# Reviewing nanobody mutations against Granulosicoccus phosphoglycolate phosphatase

The target is phosphoglycolate phosphatase from Granulosicoccus.

Target sequence: MELVAIDLDGTLVDSVKDLHQAVNTMQAALSRHISDEDDVRHWVGNGIERLVHRALTGDMLQNADAVLFEHAMVIFRQAYANVNGHYSSLYPGVRQGLEWMASLGVPMVMVTNKASAFSRPLLKHLAIDKYFAHQIGGDDVTAKKPSAEPLLLAASLCSATPQRSLLIGDSIADFQAARAAGFACIGVSYGYNHGRAVRSLDSNLAPDAVIDSFLELPAQFARLQRGWV

Starting nanobody, numbered sequentially along the chain: EVQLVESGGGLVQAGGSLRLSCAASGFPLSSSDSYWYRQAPGKEREWVAAISPNGKTFYADSVKGRFTISRDNSKNTVYLQMNSLKPEDTAVYYCNVELVRGGRVIGDYWGQGTQVTVSS

Folding the sequences together gives this model.
């Protein structure tokens, strides 16, 4: 194992409550109806611009009116900056899994579609920033996940071979990025995958394995390393 | 108020066995993740065993096959059965519980620790 790349929202951190509050601060400021937390949970995963479009249109794919969107983004960024970290917490077992991986001496890189202005304070607030040799936010790359670019950047920074590297993530964007980069991929069952259970994904979209807790990582690492011999 | 009290530590010869107990009050262990950690002199604290709310168990490689974690929900107590003890197992053993609500950790609690010493 030469590198572990790890997603943030829905993998390490349950961040939807902060995002929900920021979305509804934005909606209220625009004199719009508030969004349900379950809707925001459905929308999360493709960056804050895509989240705001989804909140304004109620549609996963539509873009909002450009003037409205630009205004909404100013409000959202301020609202999210104010609340980021307040209602976020680690998923069960994540701290122990990070401690275990750190004991192996394998470099870990956080790779997120979230902008670095929000991801860096969140990691520091939760006291897990110390585990990561590098942090790659959505604004550190030309193309975000599902592009291979963020993972290939992580591998380059760590002098790691993609074929001996692992991505841990929660969504199809993660699994597609790993496949495109030649990384092994573990999916978590508990995160944000736009309402689709990770275990039910077709084989061309699925990760190599699915875990319910980071406490399962020692067994998965042993399995992966036996396959690499 | 949340409290965790460890017991069952002591001095034992290499190859021997001990059973540690962690009695919890103020919340049900049946809805929490429970861990046994240890800290040897001059080392960082490390987890060695875990049990989830649904009873699934996990072990560090250094103790796998020798240690068994279990939980008795009626006594609100988590146990660590330690067999085939080695001098390397000498440490202060801590009970740790992560309180979970809605699938997320909302509290992190530690006991005061119990000393385990394994003589060669």

All structures and binding effects described here are computed predictions, not measurements.

## E98T

The first candidate puts threonine in place of the nanobody's CDR3 Glu98, which hydrogen-bonds to target Gln96. Predicted affinity is far lower than for the starting design, and no reliable binding pose emerges. Threonine is probably too short to supply the same bond.

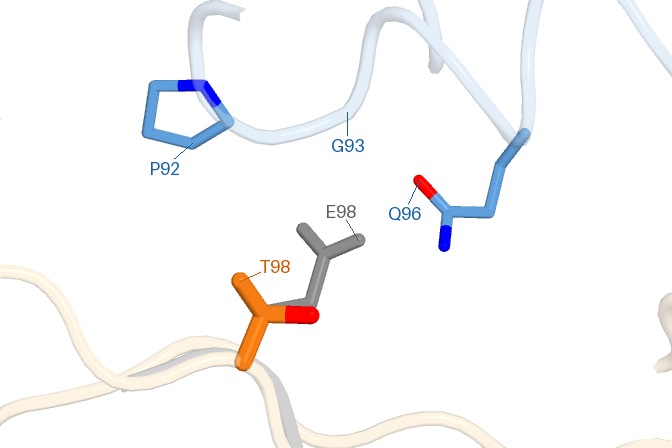
E98T laid onto the starting pose, with the old side chain gray, the new one orange, and target Pro92, Gly93 and Gln96 blue. Dashes in these pictures mark polar contacts in a single prediction; the description keeps to bonds found in a majority of the models.

## V100T

Val100 in CDR3, which rests against target Pro92, becomes threonine. This candidate ranks far lower than the start and cannot be placed on the target with confidence. Since the two side chains are similar in size, the likely cost is putting a hydroxyl against the nonpolar proline ring.

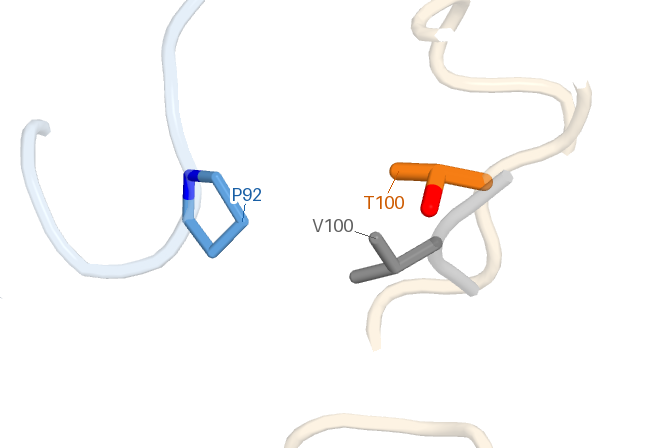
V100T laid onto the starting pose beside target Pro92.

## G103D

Aspartate replaces CDR3 Gly103, which only grazes target Tyr91 and Pro92. The modelled interaction gets much weaker than the starting one, and the binding geometry becomes uncertain. Such light contacts do not explain the loss, though the loop may need glycine's backbone freedom.

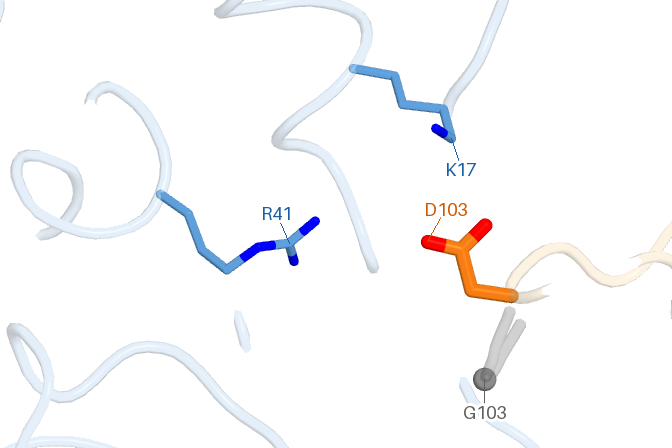
G103D laid onto the starting pose, with target Lys17 and Arg41.

## I106V

Ile106 in CDR3, which has no lasting contact with the target, is shortened to valine. The result is expected to be a stronger binder than the start and becomes the best design so far, so I106V is carried forward. Val106 makes no steady contact either, leaving the gain unexplained by the interface.

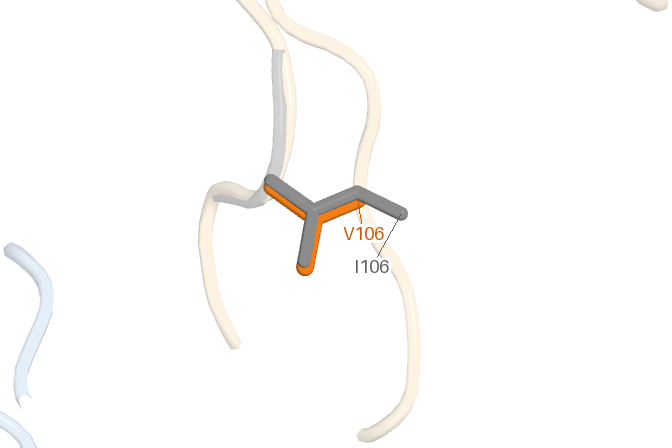
I106V, with no target residue near enough to be drawn.

## F58L+N96Y

Leucine replaces CDR2 Phe58, which lies against target Leu215 and Glu216, while tyrosine replaces CDR3 Asn96, which brushes target Gln96. The pair ranks far lower than the best design so far and yields no convincing complex. Lost aromatic packing or crowding by tyrosine could be responsible, but this candidate cannot separate them.

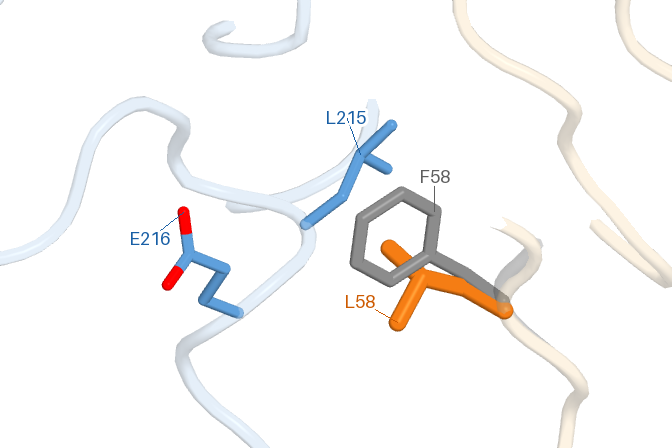
F58L laid onto the parent design's pose beside target Leu215 and Glu216.

## F58V

Here the nanobody's Phe58 alone changes, presenting valine to target Leu215 and Glu216. Predicted affinity is much lower, and the pose is unresolved. A short, branched side chain probably cannot cover the helical surface that the phenyl ring reaches.

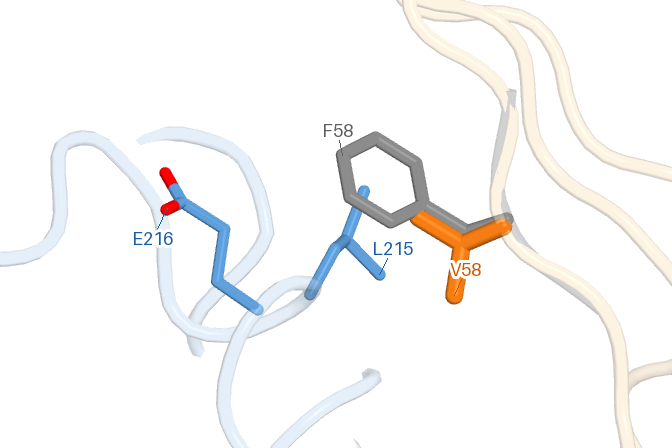
F58V laid onto the parent pose, with target Leu215 and Glu216.

## Y35E+F58W

Tyr35 in CDR1, which hydrogen-bonds to target Gln96 and packs against it and Leu215, becomes glutamate. The nanobody's Phe58, over target Leu215 and Glu216, grows to tryptophan. The modelled interaction gets far weaker, with no dependable placement. Glutamate may bring an unwelcome charge near the leucine, or tryptophan may be too bulky; neither effect is isolated.

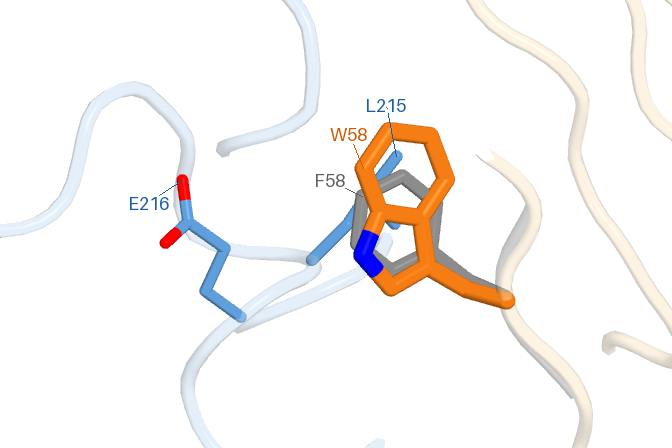
F58W laid onto the parent pose next to target Leu215 and Glu216.

## V105R

Arginine replaces CDR3 Val105, which sits against target Pro92 and uses its backbone to hydrogen-bond with target Ser89 and the backbone of Leu90. This candidate is expected to be a much weaker binder, and its position on the target is uncertain. Arginine has the same backbone groups, but compact valine probably helps hold them in register while fitting against the proline.

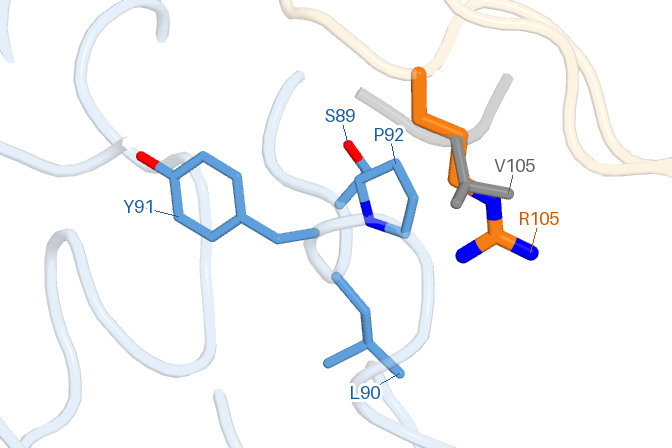
V105R with target Ser89, Leu90, Tyr91 and Pro92.

## F58H

Histidine takes the place of the nanobody's Phe58 against target Leu215 and Glu216. The candidate ranks lower than the best design so far. His58 keeps the packing with Leu215 but loses that with Glu216. The penalty is milder than with valine, suggesting that a flat ring preserves part of the fit even when it is smaller and more polar than phenylalanine's.

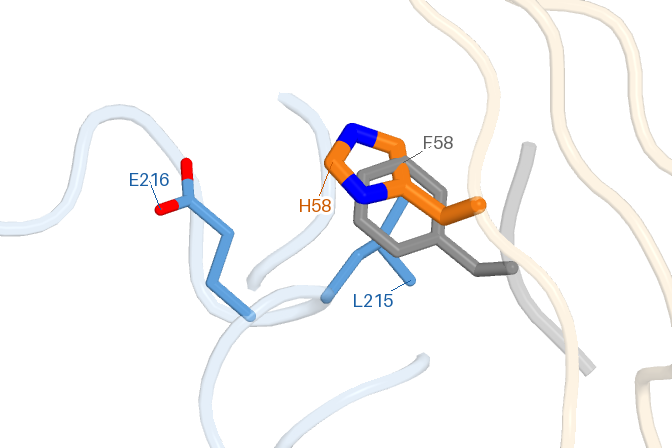
F58H beside target Leu215 and Glu216.

## N96T

The nanobody's Asn96, in marginal contact with target Gln96, becomes threonine. Predicted affinity is far lower, and no trustworthy pose is found. The original contact is too slight to explain this; asparagine may instead support neighboring side chains or the base of CDR3.

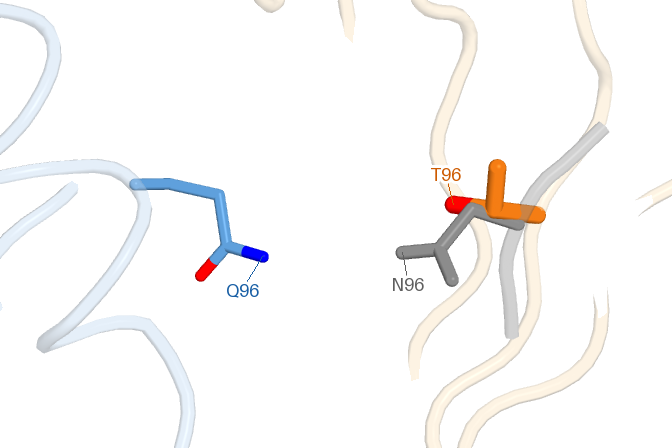
The nanobody mutation N96T beside target Gln96.

## R104F

This mutation swaps CDR3 Arg104 for phenylalanine. The arginine forms a salt bridge with target Asp14 and hydrogen-bonds to Ser89 and the backbone of Tyr87. It also packs against Asp14 and the like-charged target Lys17.

The modelled interaction gets much weaker and lacks a well-defined arrangement. Phenylalanine removes the potential repulsion, but its rigid ring offers none of those polar bonds and may fit the site poorly.

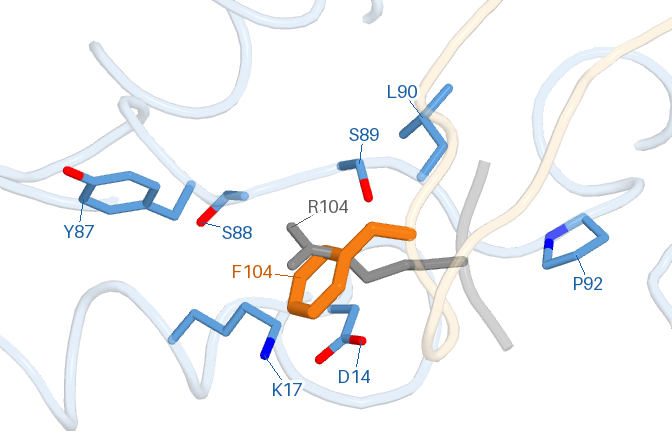
R104F laid onto the parent pose, with target residues including Asp14, Lys17, Tyr87 and Ser89.

## Y35Q

Glutamine replaces the nanobody's Tyr35, which bonds to target Gln96 and lies against both it and Leu215. The candidate ranks far lower, without a credible pose. Glutamine can also form hydrogen bonds, so the loss suggests that tyrosine's reach and aromatic surface matter.

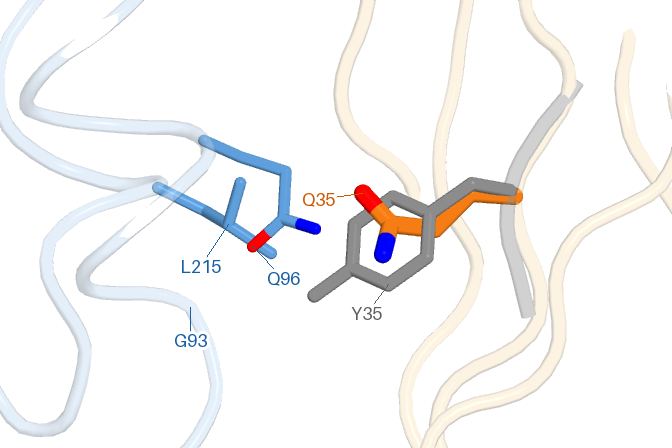
Y35Q laid onto the parent pose, with target Gly93, Gln96 and Leu215.

## S32A+D33V

In CDR1, Ser32, which has no persistent target contact, becomes alanine, and Asp33, which skims target Pro92 and Gly93, becomes valine. Predicted affinity is far higher, and both mutations join I106V in the best design so far.

Ala32 still makes no steady contact, and Val33 only lightly meets target Pro92 and Leu215. Elsewhere, the nanobody's Tyr35 and Glu98 gain hydrogen bonds to the backbone of target Gly93, and framework Tyr37 gains packing against target Glu99. Nanobody Lys56 loses its salt bridge to target Glu216, and Glu98 loses its bond to target Gln96. Removing a charge beside a nonpolar patch may let the surfaces settle together better, although neither mutation can be credited alone.

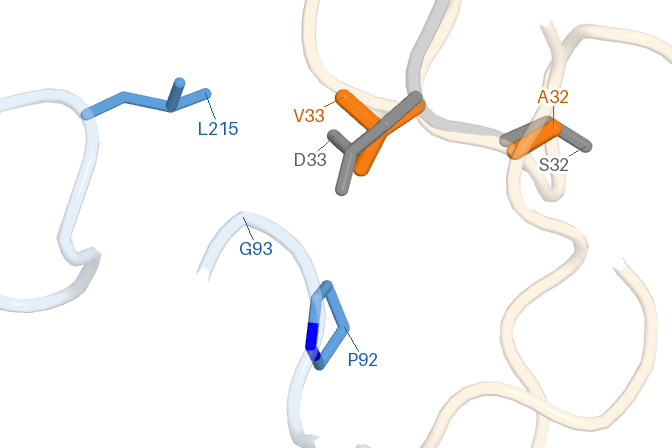
S32A+D33V with target Pro92, Gly93 and Leu215.

## Y35V+N96G

Valine replaces the nanobody's Tyr35, which now bonds to target Gly93 and Gln96 and packs against Gln96 and Leu215. Glycine replaces nanobody Asn96, at the edge of contact with target Gln96. This pair is expected to be a far weaker binder than the best design so far.

Val35 retains only packing with target Gln96, and Gly96 has no stable contact. Nanobody Tyr37 loses its bond and packing with target Glu99, while nanobody Ala50 meets target Leu215 and Glu98 regains its bond to Gln96. Losing tyrosine plausibly contributes, as in Y35Q, but the glycine may also be costly.

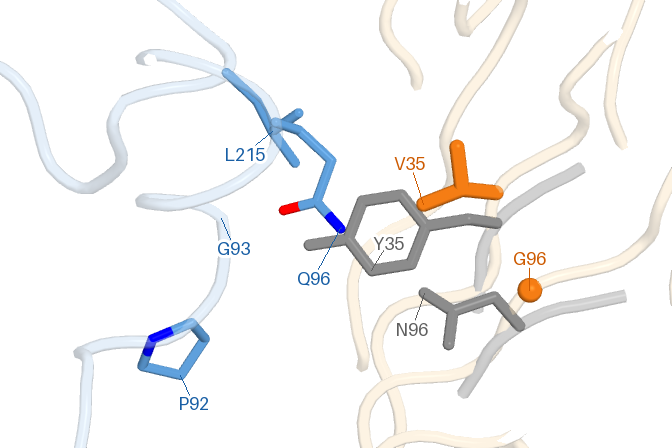
Y35V+N96G with target Pro92, Gly93, Gln96 and Leu215.

## Y35G+R104V

The nanobody's Tyr35 becomes glycine, removing the side chain that meets target Gly93, Gln96 and Leu215. Its Arg104, which engages target Asp14, Lys17, Tyr87 and Ser89, becomes valine. The modelled interaction gets weaker, and neither mutation is kept.

Gly35 has no steady contact, while Val104 packs against target Asp14, Ser89 and Tyr91 without arginine's polar bonds. Framework Tyr37 loses its hydrogen bonds to target Gln96 and Glu99, and framework Trp47 loses its bond to the Gln96 backbone. In exchange, Trp47 reaches target Trp100, nanobody Ala50 meets target Leu215, and nanobody Glu98 bonds to Gln96. This repacking may soften the loss, but the share of each mutation is unknown.

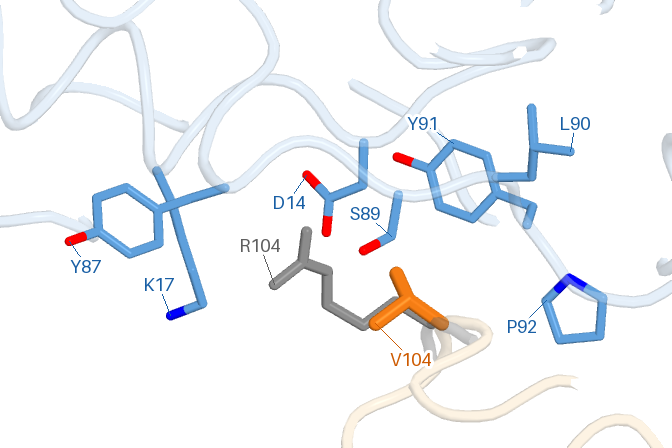
R104V with target residues including Asp14, Lys17, Ser89 and Tyr91.

## S52E

Ser52 in CDR2, which makes no sustained target contact, becomes glutamate. This candidate ranks higher than the best design so far, and the mutation is kept. Glu52 just reaches target Ser213 and Leu215. Its extra length may help, but these faint contacts do not clearly explain the gain.

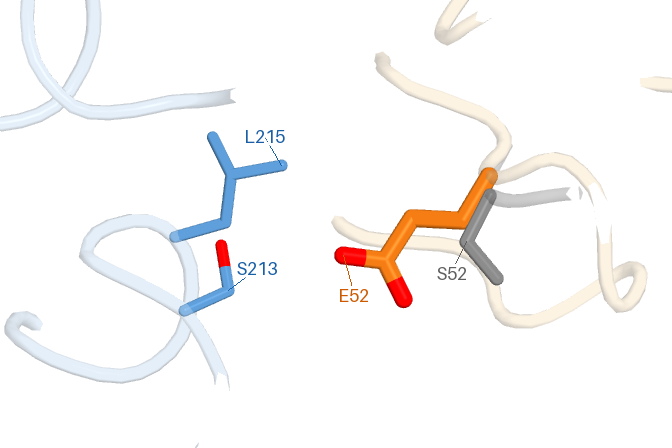
S52E beside target Ser213 and Leu215.

## S32A+D33V+S52E+I106V

The best design overall combines these mutations. It ranks far higher than the start, and its interface is predicted with confidence. In this model, nanobody Lys56 again forms a salt bridge with target Glu216, and nanobody Glu98 bonds to both target Gly93 and Gln96.

Final sequence: EVQLVESGGGLVQAGGSLRLSCAASGFPLSSAVSYWYRQAPGKEREWVAAIEPNGKTFYADSVKGRFTISRDNSKNTVYLQMNSLKPEDTAVYYCNVELVRGGRVVGDYWGQGTQVTVSS

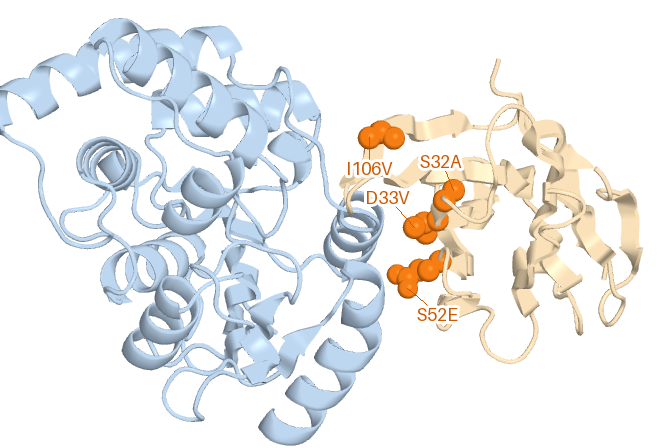
The whole final complex, with the target pale blue, the nanobody pale orange, and side chains that differ from the start as orange spheres.

## What this target wants from a binder

The predictions favor aromatic side chains over the target helices that carry Gln96, Glu99, Leu215 and Glu216. The nanobody's Tyr35, Tyr37 and Trp47 combine packing with hydrogen bonds centered on target Gln96, supported by the long, acidic Glu98. Phenylalanine is the preferred residue among those tried at nanobody position 58, and Lys56 supplies a positive partner for target Glu216. The roles of Tyr37, Trp47 and Lys56 rest on modelled contacts alone, since no candidate mutates them.

Along the target loop from Tyr87 to Pro92, the predictions favor compact, nonpolar valines at CDR3 positions 100 and 105, glycine at 103, and arginine at 104 to reach target Asp14. Nanobody Asn96 is also worth keeping despite its slight contact.

The changes to avoid for predicted affinity are removing the rings at nanobody positions 35 and 58, shortening Glu98, putting polar or charged side chains at 100 or 105, and placing phenylalanine at 104. The predicted gains all come from positions with little or no direct contact: alanine and valine together at 32 and 33, glutamate at 52, and valine at 106.